# Fitting a helical minibinder to uridine phosphorylase

How can two helices complement a surface that mixes charged side chains, nonpolar patches and exposed backbone? Covering nonpolar groups is generally favorable, but polar groups stripped of water need new partners. That is the problem this site on a Terrabacteria group uridine phosphorylase poses for a 79-residue minibinder.

Target sequence: MSKTPTPHINAKKEDIAKIVLMPGDPLRAKKIAEVYLENVKLVNEVRNMFIYTGTYKGIEVTIAGSGMGCPSIGIYSYELFKFYDVDYIIRVGSGGSYNENINVYDIYNVKEAFGESNYAKIAANIDSNIIESGQDLFNKIEMVAANKGIKTHKGRCHSSDVFYRYDDSMNFAKQNKLDVVEMESYALFANAIVTNKQAACLLTISDSFITNEATTAEERQNNFMQMIELALDTALELK

Starting binder: NRKEILREIFDVEYMIDNVERQLDAVEVRLDRAKRSGDGSEENRELIEFLERRYERLERRLERLQERLRELERELEAAR

Predicted starting complex, target first:
Amino acid sequence: MSKTPTPHINAKKEDIAKIVLMPGDPLRAKKIAEVYLENVKLVNEVRNMFIYTGTYKGIEVTIAGSGMGCPSIGIYSYELFKFYDVDYIIRVGSGGSYNENINVYDIYNVKEAFGESNYAKIAANIDSNIIESGQDLFNKIEMVAANKGIKTHKGRCHSSDVFYRYDDSMNFAKQNKLDVVEMESYALFANAIVTNKQAACLLTISDSFITNEATTAEERQNNFMQMIELALDTALELK
Amino acid sequence: NRKEILREIFDVEYMIDNVERQLDAVEVRLDRAKRSGDGSEENRELIEFLERRYERLERRLERLQERLRELERELEAAR
Repeated sequence: MSKTPTPHINAKKEDIAKIVLMPGDPLRAKKIAEVYLENVKLVNEVRNMFIYTGTYKGIEVTIAGSGMGCPSIGIYSYELFKFYDVDYIIRVGSGGSYNENINVYDIYNVKEAFGESNYAKIAANIDSNIIESGQDLFNKIEMVAANKGIKTHKGRCHSSDVFYRYDDSMNFAKQNKLDVVEMESYALFANAIVTNKQAACLLTISDSFITNEATTAEERQNNFMQMIELALDTALELK
Repeated sequence: NRKEILREIFDVEYMIDNVERQLDAVEVRLDRAKRSGDGSEENRELIEFLERRYERLERRLERLQERLRELERELEAAR
């Protein structure tokens, strides 16, 4: 039995698609919907966490802001998975690179998330700092990327709880084999597991902690657009 | 074609936002390293690393801002 509307999402159940893309910034959700979807409807404004539903090449897709950090995405992704019966959530965001072979503007597909909190234990009864993405969804994304000729990196992502860290996290990253860092994937993946659903996380790399980034023609590639198109074209293959 | 220009503007704006956030983070870390530093080689290396990152991020921001202005002119020229 699903309860909708939920405390943080005041949408009719039929207005939320089974496939959701989640940027962090709700205003970015608006822009993604406006640029890529047709017949767009604003379906949530509660706490300014804007959610939009429209169509992409004939299928229904929802673009939902998540906010920053595990607590925020934890609330929204759980309500979407559990109460709105969403099947797939693809986080679309940005991250920093710890790896000299993963450059600014590259696209990263998070295979597993390394968390720094007890979120997975409390929310999902999982005793692990490492939570895998939805493996079927992860593989579908890689298949679509290959078909589109889009290069991706993949591996373990640091899901950090702190943006303004006191320490230098490079030693921590090396010890734990962390390629990149963002702030939401650990909670998202844990929620997908406890609700028996699938989640993935795609990142465009916005910074590097280890090496000089070359100022090349690659800096002018629209890799965020490619990441969004990859996520949307993957949605076509999930129906 | 107007739609394609809008997509490029969206991409550039996204990258500008991210670079500005990273500049803020580097400033905070640099200030902290300079004020609480112990004169160690490790602390000096951190300061030099952060100063180089700051310069690179500033140059990237300038290039992105210039690209944004170019795209905005193209958008205005496209009916």

Initially, the binder's first helix runs from the target helices bearing R28 and F224, past strand residues S94 and S206, to the loop carrying F163, Y164 and Y166. Its second helix offers arginines to target D207, E213 and E219.

All structures and binding outcomes here are computed predictions, not laboratory measurements. Each round mutates the running best, initially the starting binder, and is compared with it.

## Round 1

In the first helix, binder E8 has no steady target contact, while R32 touches target Y166 and hydrogen-bonds to the R165 backbone. What do E8→Y and R32→W do?

Result: Predicted binding is stronger, and both mutations carry forward. Y8 rests against target N222, and W32 lies against Y166 without the backbone bond. The rings plausibly cover more surface, though their contributions cannot be separated.

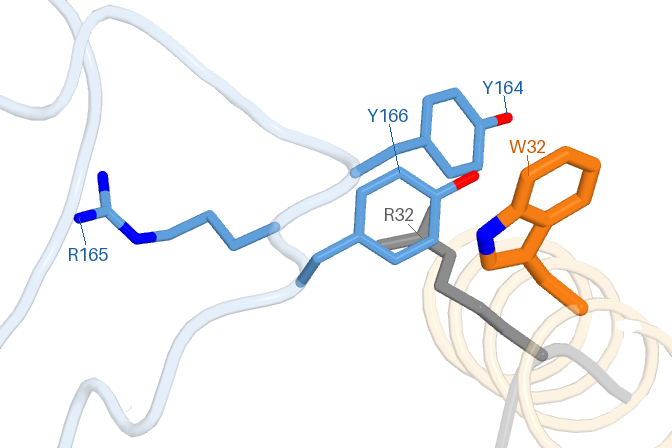
Binder R32→W, old side chain gray and new orange, with target Y164, R165 and Y166 in blue. Each close-up shows one of several predicted models, with close polar atoms joined by dashes; the text goes by what most predictions agree on, which may be fewer bonds.

## Round 2

Binder R7 touches target V35. Binder Y14 contacts target R28 and F224 and hydrogen-bonds to S94. How do R7→F and Y14→E fare?

Result: Predicted affinity is about the same, so the running best stands. F7 reaches target K31, V35, Y36 and M225, while E14 loses the S94 bonds and approaches the like-charged target D25. Binder D11 trades its backbone bonds for a salt bridge to target R28. Gains and losses may cancel.

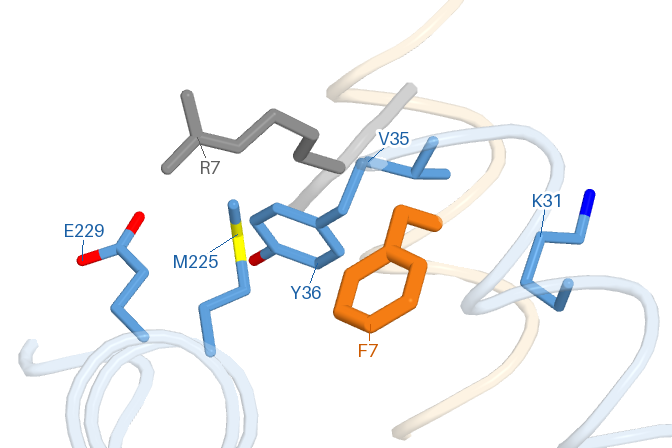
Binder R7→F with target K31, V35, Y36 and M225.

## Round 3

Binder Y14 bonds to target S94. In the second helix, R53 pairs with target D207 and touches F209, while R56 meets target N212. What follows from Y14→T, R53→E and R56→A?

Result: The modelled interaction is essentially unchanged, and nothing is kept. T14 still touches target R28 and F224, but E53 and A56 only graze the target. The contacts do not explain why losing hydrogen bonds and a salt bridge costs so little.

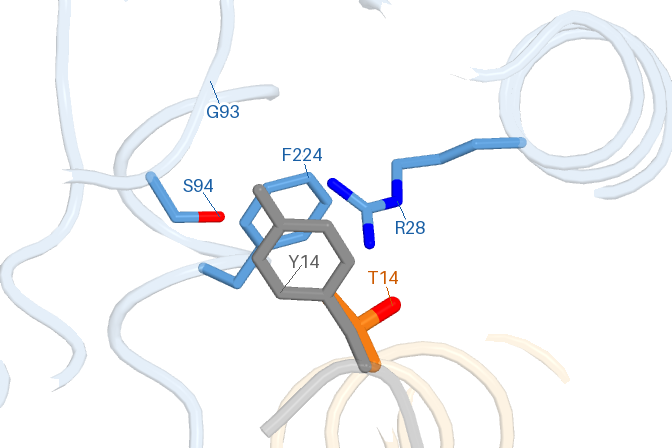
Binder Y14→T with target R28, G93, S94 and F224.

## Round 4

Binder R67, in the second helix, only brushes target E219 and Q221. What does R67→H change?

Result: Predicted binding stays about level, and R67 remains. H67 meets target R220, which also forms a salt bridge with binder E70. These contacts may be too peripheral to matter much.

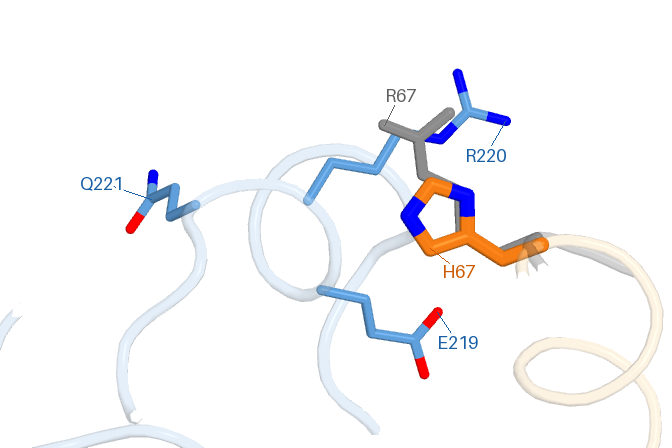
Binder R67→H with target E219, R220 and Q221.

## Round 5

Binder Y8 touches target N222, F10 touches target K31, and R67 skims target E219 and Q221. How do Y8→M, F10→M and R67→A compare?

Result: There is little change in predicted affinity, and the mutations are set aside. M8 and A67 make little or no contact, but M10 meets target K31 and Y36, and its backbone bonds to R28. Flexible methionine at position 10 may offset the losses.

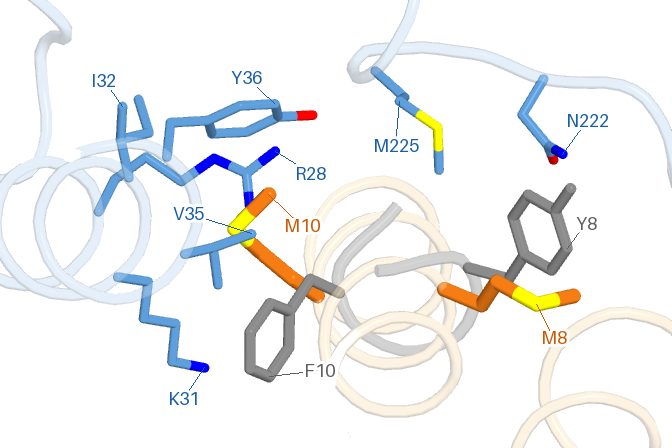
Binder F10→M and Y8→M with target R28, K31, Y36, N222 and M225.

## Round 6

Binder Y8 rests on target N222, Y14 bonds to target S94, and R67 lies near target E219. What is the effect of Y8→L, Y14→Q and R67→Q?

Result: Predicted binding is weaker, so the running best stands. L8 and Q67 are largely disengaged. Q14 bonds to target R28 instead of S94, and binder D17 loses its salt bridge to R28. Each position has tolerated other replacements, so accumulated losses may be responsible.

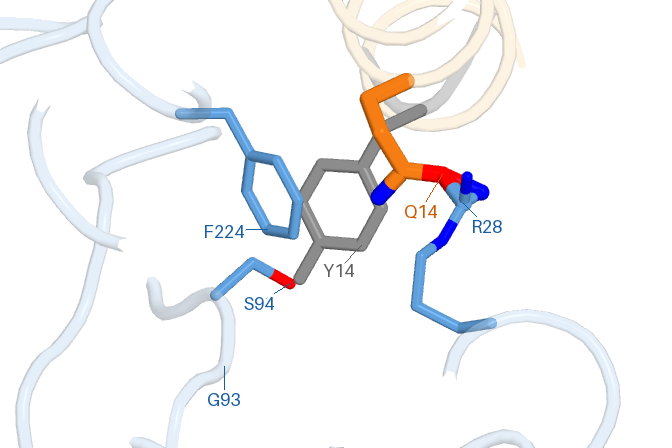
Binder Y14→Q with target R28, G93, S94 and F224.

## Round 7

Binder Q22, in the first helix, lies against target strand residue D207. What happens with Q22→I?

Result: Predicted affinity rises, and I22 joins the running best. It contacts both S206 and D207 of the target. Glutamine made no hydrogen bond to the target here, so a branched nonpolar side chain probably fills the space without the cost of burying an amide.

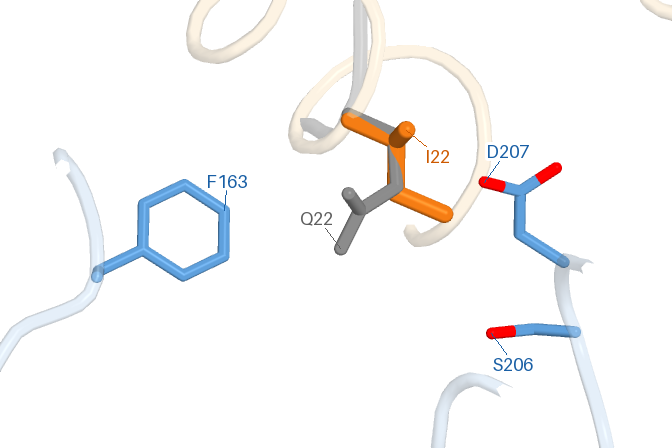
Binder Q22→I with target F163, S206 and D207.

## Round 8

Binder R21 touches target F163, W32 spans target Y164, R165 and Y166, and E70 pairs with target R220. What do R21→V, W32→F and E70→K do?

Result: The modelled interaction gets weaker, and none is kept. V21 still meets target F163, but F32 reaches only Y166, and K70 has no steady partner. Binder E13 and R63 also lose salt bridges. Reduced loop coverage and the charge reversal are both plausible causes.

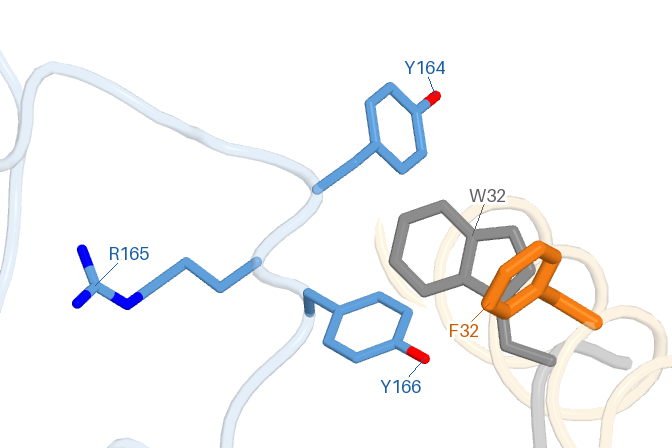
Binder W32→F with target Y164, R165 and Y166.

## Round 9

Binder Y14 touches target R28 and bonds to S94, while second-helix L64 scarcely reaches target Y105. How do Y14→N and L64→Y fare?

Result: Predicted binding is much the same, leaving the running best in place. N14 hydrogen-bonds to target R28 and touches F224, and Y64 bonds to and rests against target Y105. These contacts may compensate for those lost at S94.

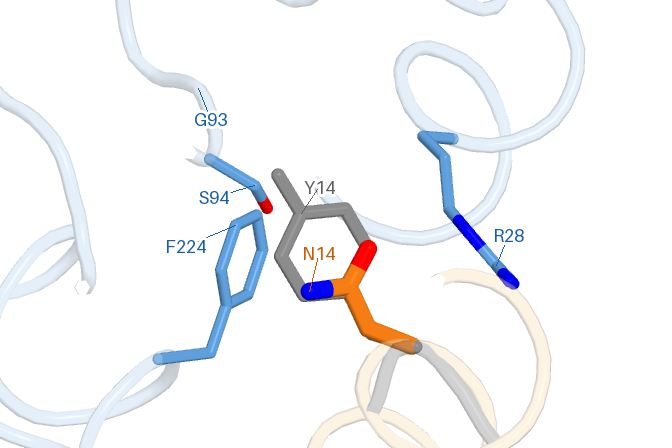
Binder Y14→N with target R28, G93, S94 and F224.

## Round 10

Binder D11, in the first helix, touches target F224 and bonds to the M225 backbone. Binder R67 sits near the similarly charged target R220. What follows from D11→T and R67→Q?

Result: Predicted affinity falls, and both are dropped. T11 touches target N222 and F224 without the backbone bond, and Q67 has no lasting contact. Aspartate may better suit the exposed backbone NH groups at the start of this target helix, although neither mutation is isolated.

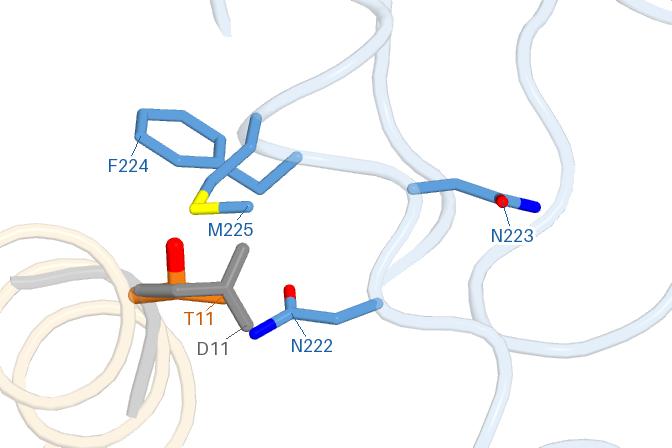
Binder D11→T with target N222, N223, F224 and M225.

## Round 11

Binder K3 forms a salt bridge with target E38, and binder D11 bonds to the backbone of target M225. What happens with K3→H and D11→I?

Result: Predicted binding is far weaker, and the running best stands. H3 disengages, while I11 touches target F224 and M225 but its side chain cannot hydrogen-bond. Binder E13 also loses its pairing with target K31. The combined loss of polar partners may explain the large drop.

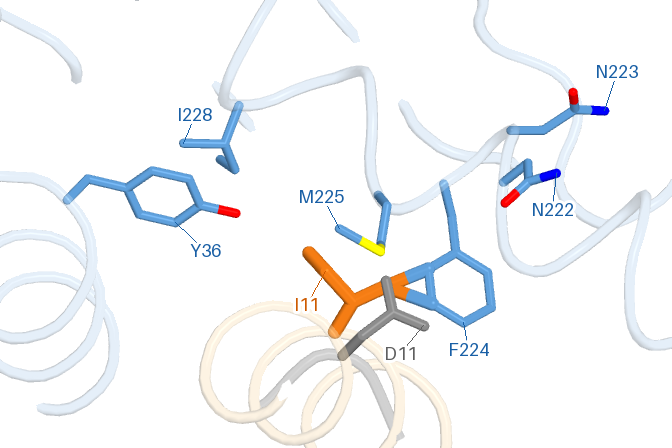
Binder D11→I with target N222, N223, F224 and M225.

## Round 12

Binder N18, midway along the first helix, bonds to target S94 and touches S206. What does N18→D do?

Result: The modelled interaction gets weaker, so N18 stays. D18 keeps both contacts, but binder R21, V28 and W32 lose contacts with target F163, Y164 and Y166, respectively. The local contacts offer no explanation; in this sequence, the added charge may shift how the helix sits.

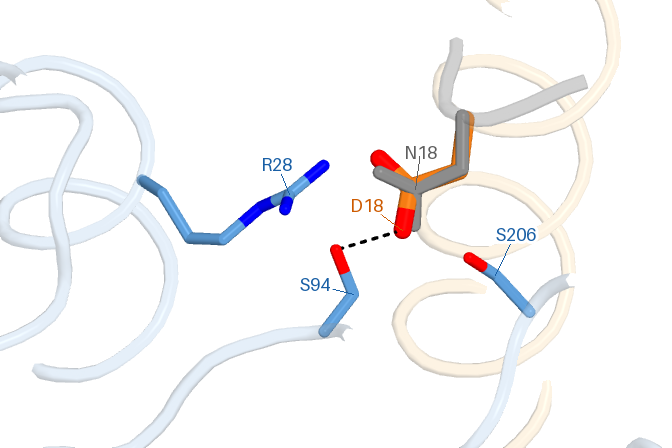
Binder N18→D with target R28, S94 and S206.

## Round 13

Binder D11 bonds to the target M225 backbone, N18 bonds to target S94, and R67 neighbors target R220. How do D11→L, N18→Y and R67→D compare?

Result: Predicted affinity falls, and all are discarded. L11 loses the backbone bond, Y18 bonds to the target G96 backbone, and D67 pairs with target R220. Binder R60 and R63 lose polar contacts. Removing aspartate 11 or accommodating a bulky ring may outweigh the gains.

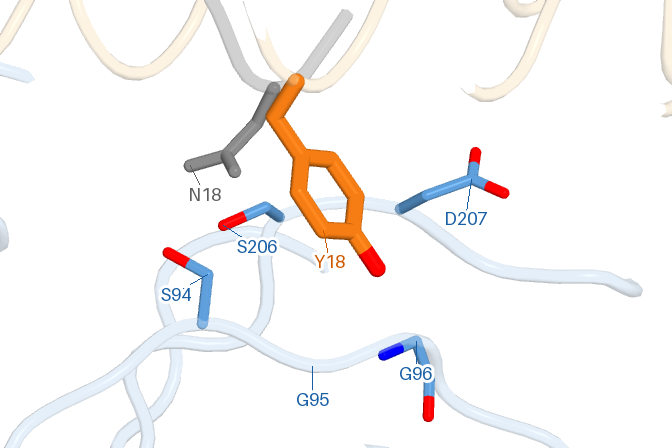
Binder N18→Y with target S94, G95, G96 and S206.

## Round 14

Binder R7 lies along target V35, Y36 and M225 and bonds to the V35 backbone. What is the effect of R7→H?

Result: With histidine, predicted binding is weaker, and R7 is retained. H7 touches target V35 and M225 but loses Y36 and the hydrogen bond. It probably covers this patch less well than arginine, or the phenylalanine of round 2, which also reaches Y36.

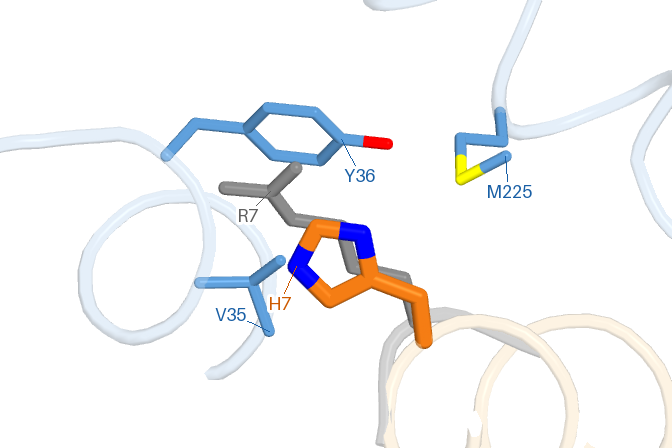
Binder R7→H with target V35, Y36 and M225.

## Round 15

Binder R21 touches target F163, and binder A25, a helical turn away, touches F163 and Y164. What do R21→M and A25→Y do?

Result: The modelled interaction gets stronger, and both carry forward. M21 and Y25 keep the same partners, so uncharged methionine and a larger ring likely fit this aromatic loop better, though neither is tested alone. The gain comes despite binder D11 losing its bond to target M225.

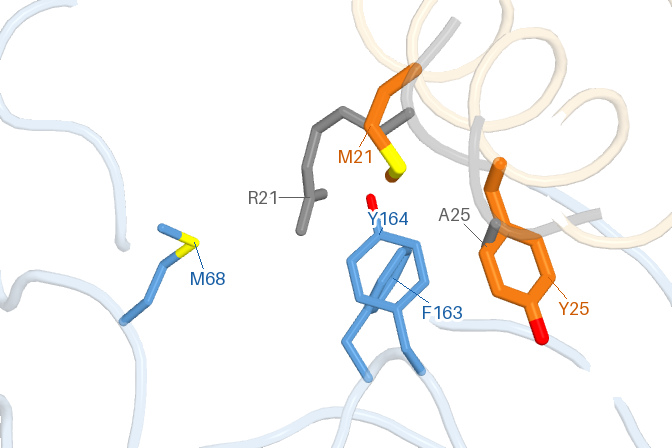
Binder A25→Y and R21→M with target M68, F163 and Y164.

## Round 16

Binder F10 contacts target R28, K31, I32, Y36 and I228. Binder M15 touches target Y105, S206 and M225, and R53 pairs with target D207. What follows from F10→M, M15→N and R53→K?

Result: Predicted affinity rises, and all enter the running best. M10 fits against target K31, I32, V35 and F224, and N15 hydrogen-bonds to target N223. K53 keeps the salt bridge and adds a bond to the target S208 backbone. The new polar contacts may help, but no single mutation can take the credit.

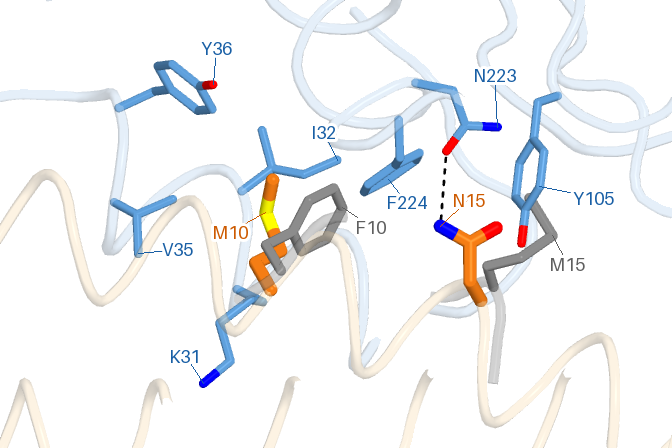
Binder F10→M and M15→N with target K31, I32, Y105, N223 and F224.

## Round 17

Binder Y14 now touches target R28 and F224 and bonds to T204 and the G93 backbone. Binder N18 touches target S206. How do Y14→F and N18→D fare?

Result: Predicted binding is stronger, and both are kept. F14 nestles among target R28, K31, I32 and F224. D18 bonds to target S94 and forms a salt bridge with R28, which it lacks in round 12. F14 or the intervening mutations may allow this pairing, giving the charge a partner.

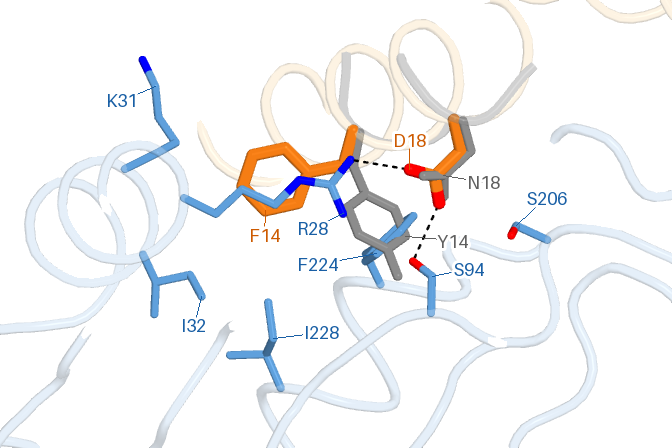
Binder Y14→F and N18→D with target R28, K31, I32, S94, S206 and F224.

## What this target wants

The round 17 design is the overall best, with far stronger predicted binding than the start. It carries E8→Y, F10→M, Y14→F, M15→N, N18→D, R21→M, Q22→I, A25→Y, R32→W and R53→K.

Final binder: NRKEILRYIMDVEFNIDDVEMILDYVEVRLDWAKRSGDGSEENRELIEFLERKYERLERRLERLQERLRELERELEAAR

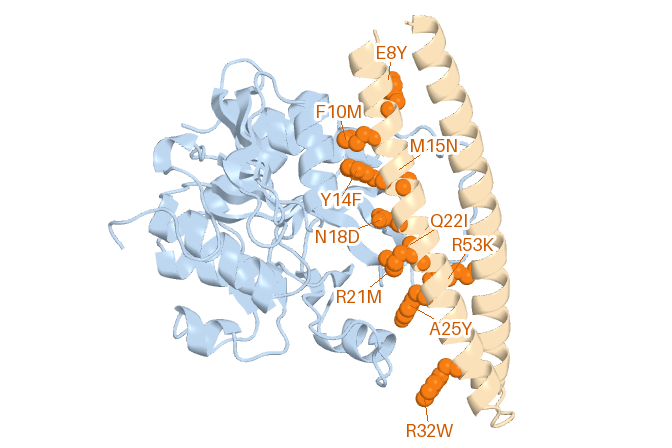
The final complex, target pale blue and binder pale orange, with side chains that differ from the start as orange spheres.

The predictions favor a first helix that covers the target with nonpolar and aromatic side chains: M10 and F14 around target I32, I22 against target S206 and D207, and M21, Y25 and W32 along the aromatic loop. Binder Y8 adds contact with target N222 and M225. Of these, only I22 shows its benefit in isolation.

Polar side chains are favored where they have partners. Binder R7 reaches the target V35 backbone, D11 meets the target backbone from N223 to M225, N15 bonds to target N223, and D18 pairs with target R28. On the second helix, K53, R63 and E70 complement target D207, E219 and R220, respectively.

The predictions argue against histidine at binder position 7, and against aspartate at 18 without a positive partner. Every design replacing D11 with threonine, isoleucine or leucine also has weaker predicted binding, as does the one that shrinks residues 21 and 32 while reversing the charge at 70, though all of these involve several mutations. Position 14 is more permissive, and its side chain is best judged together with its neighbors.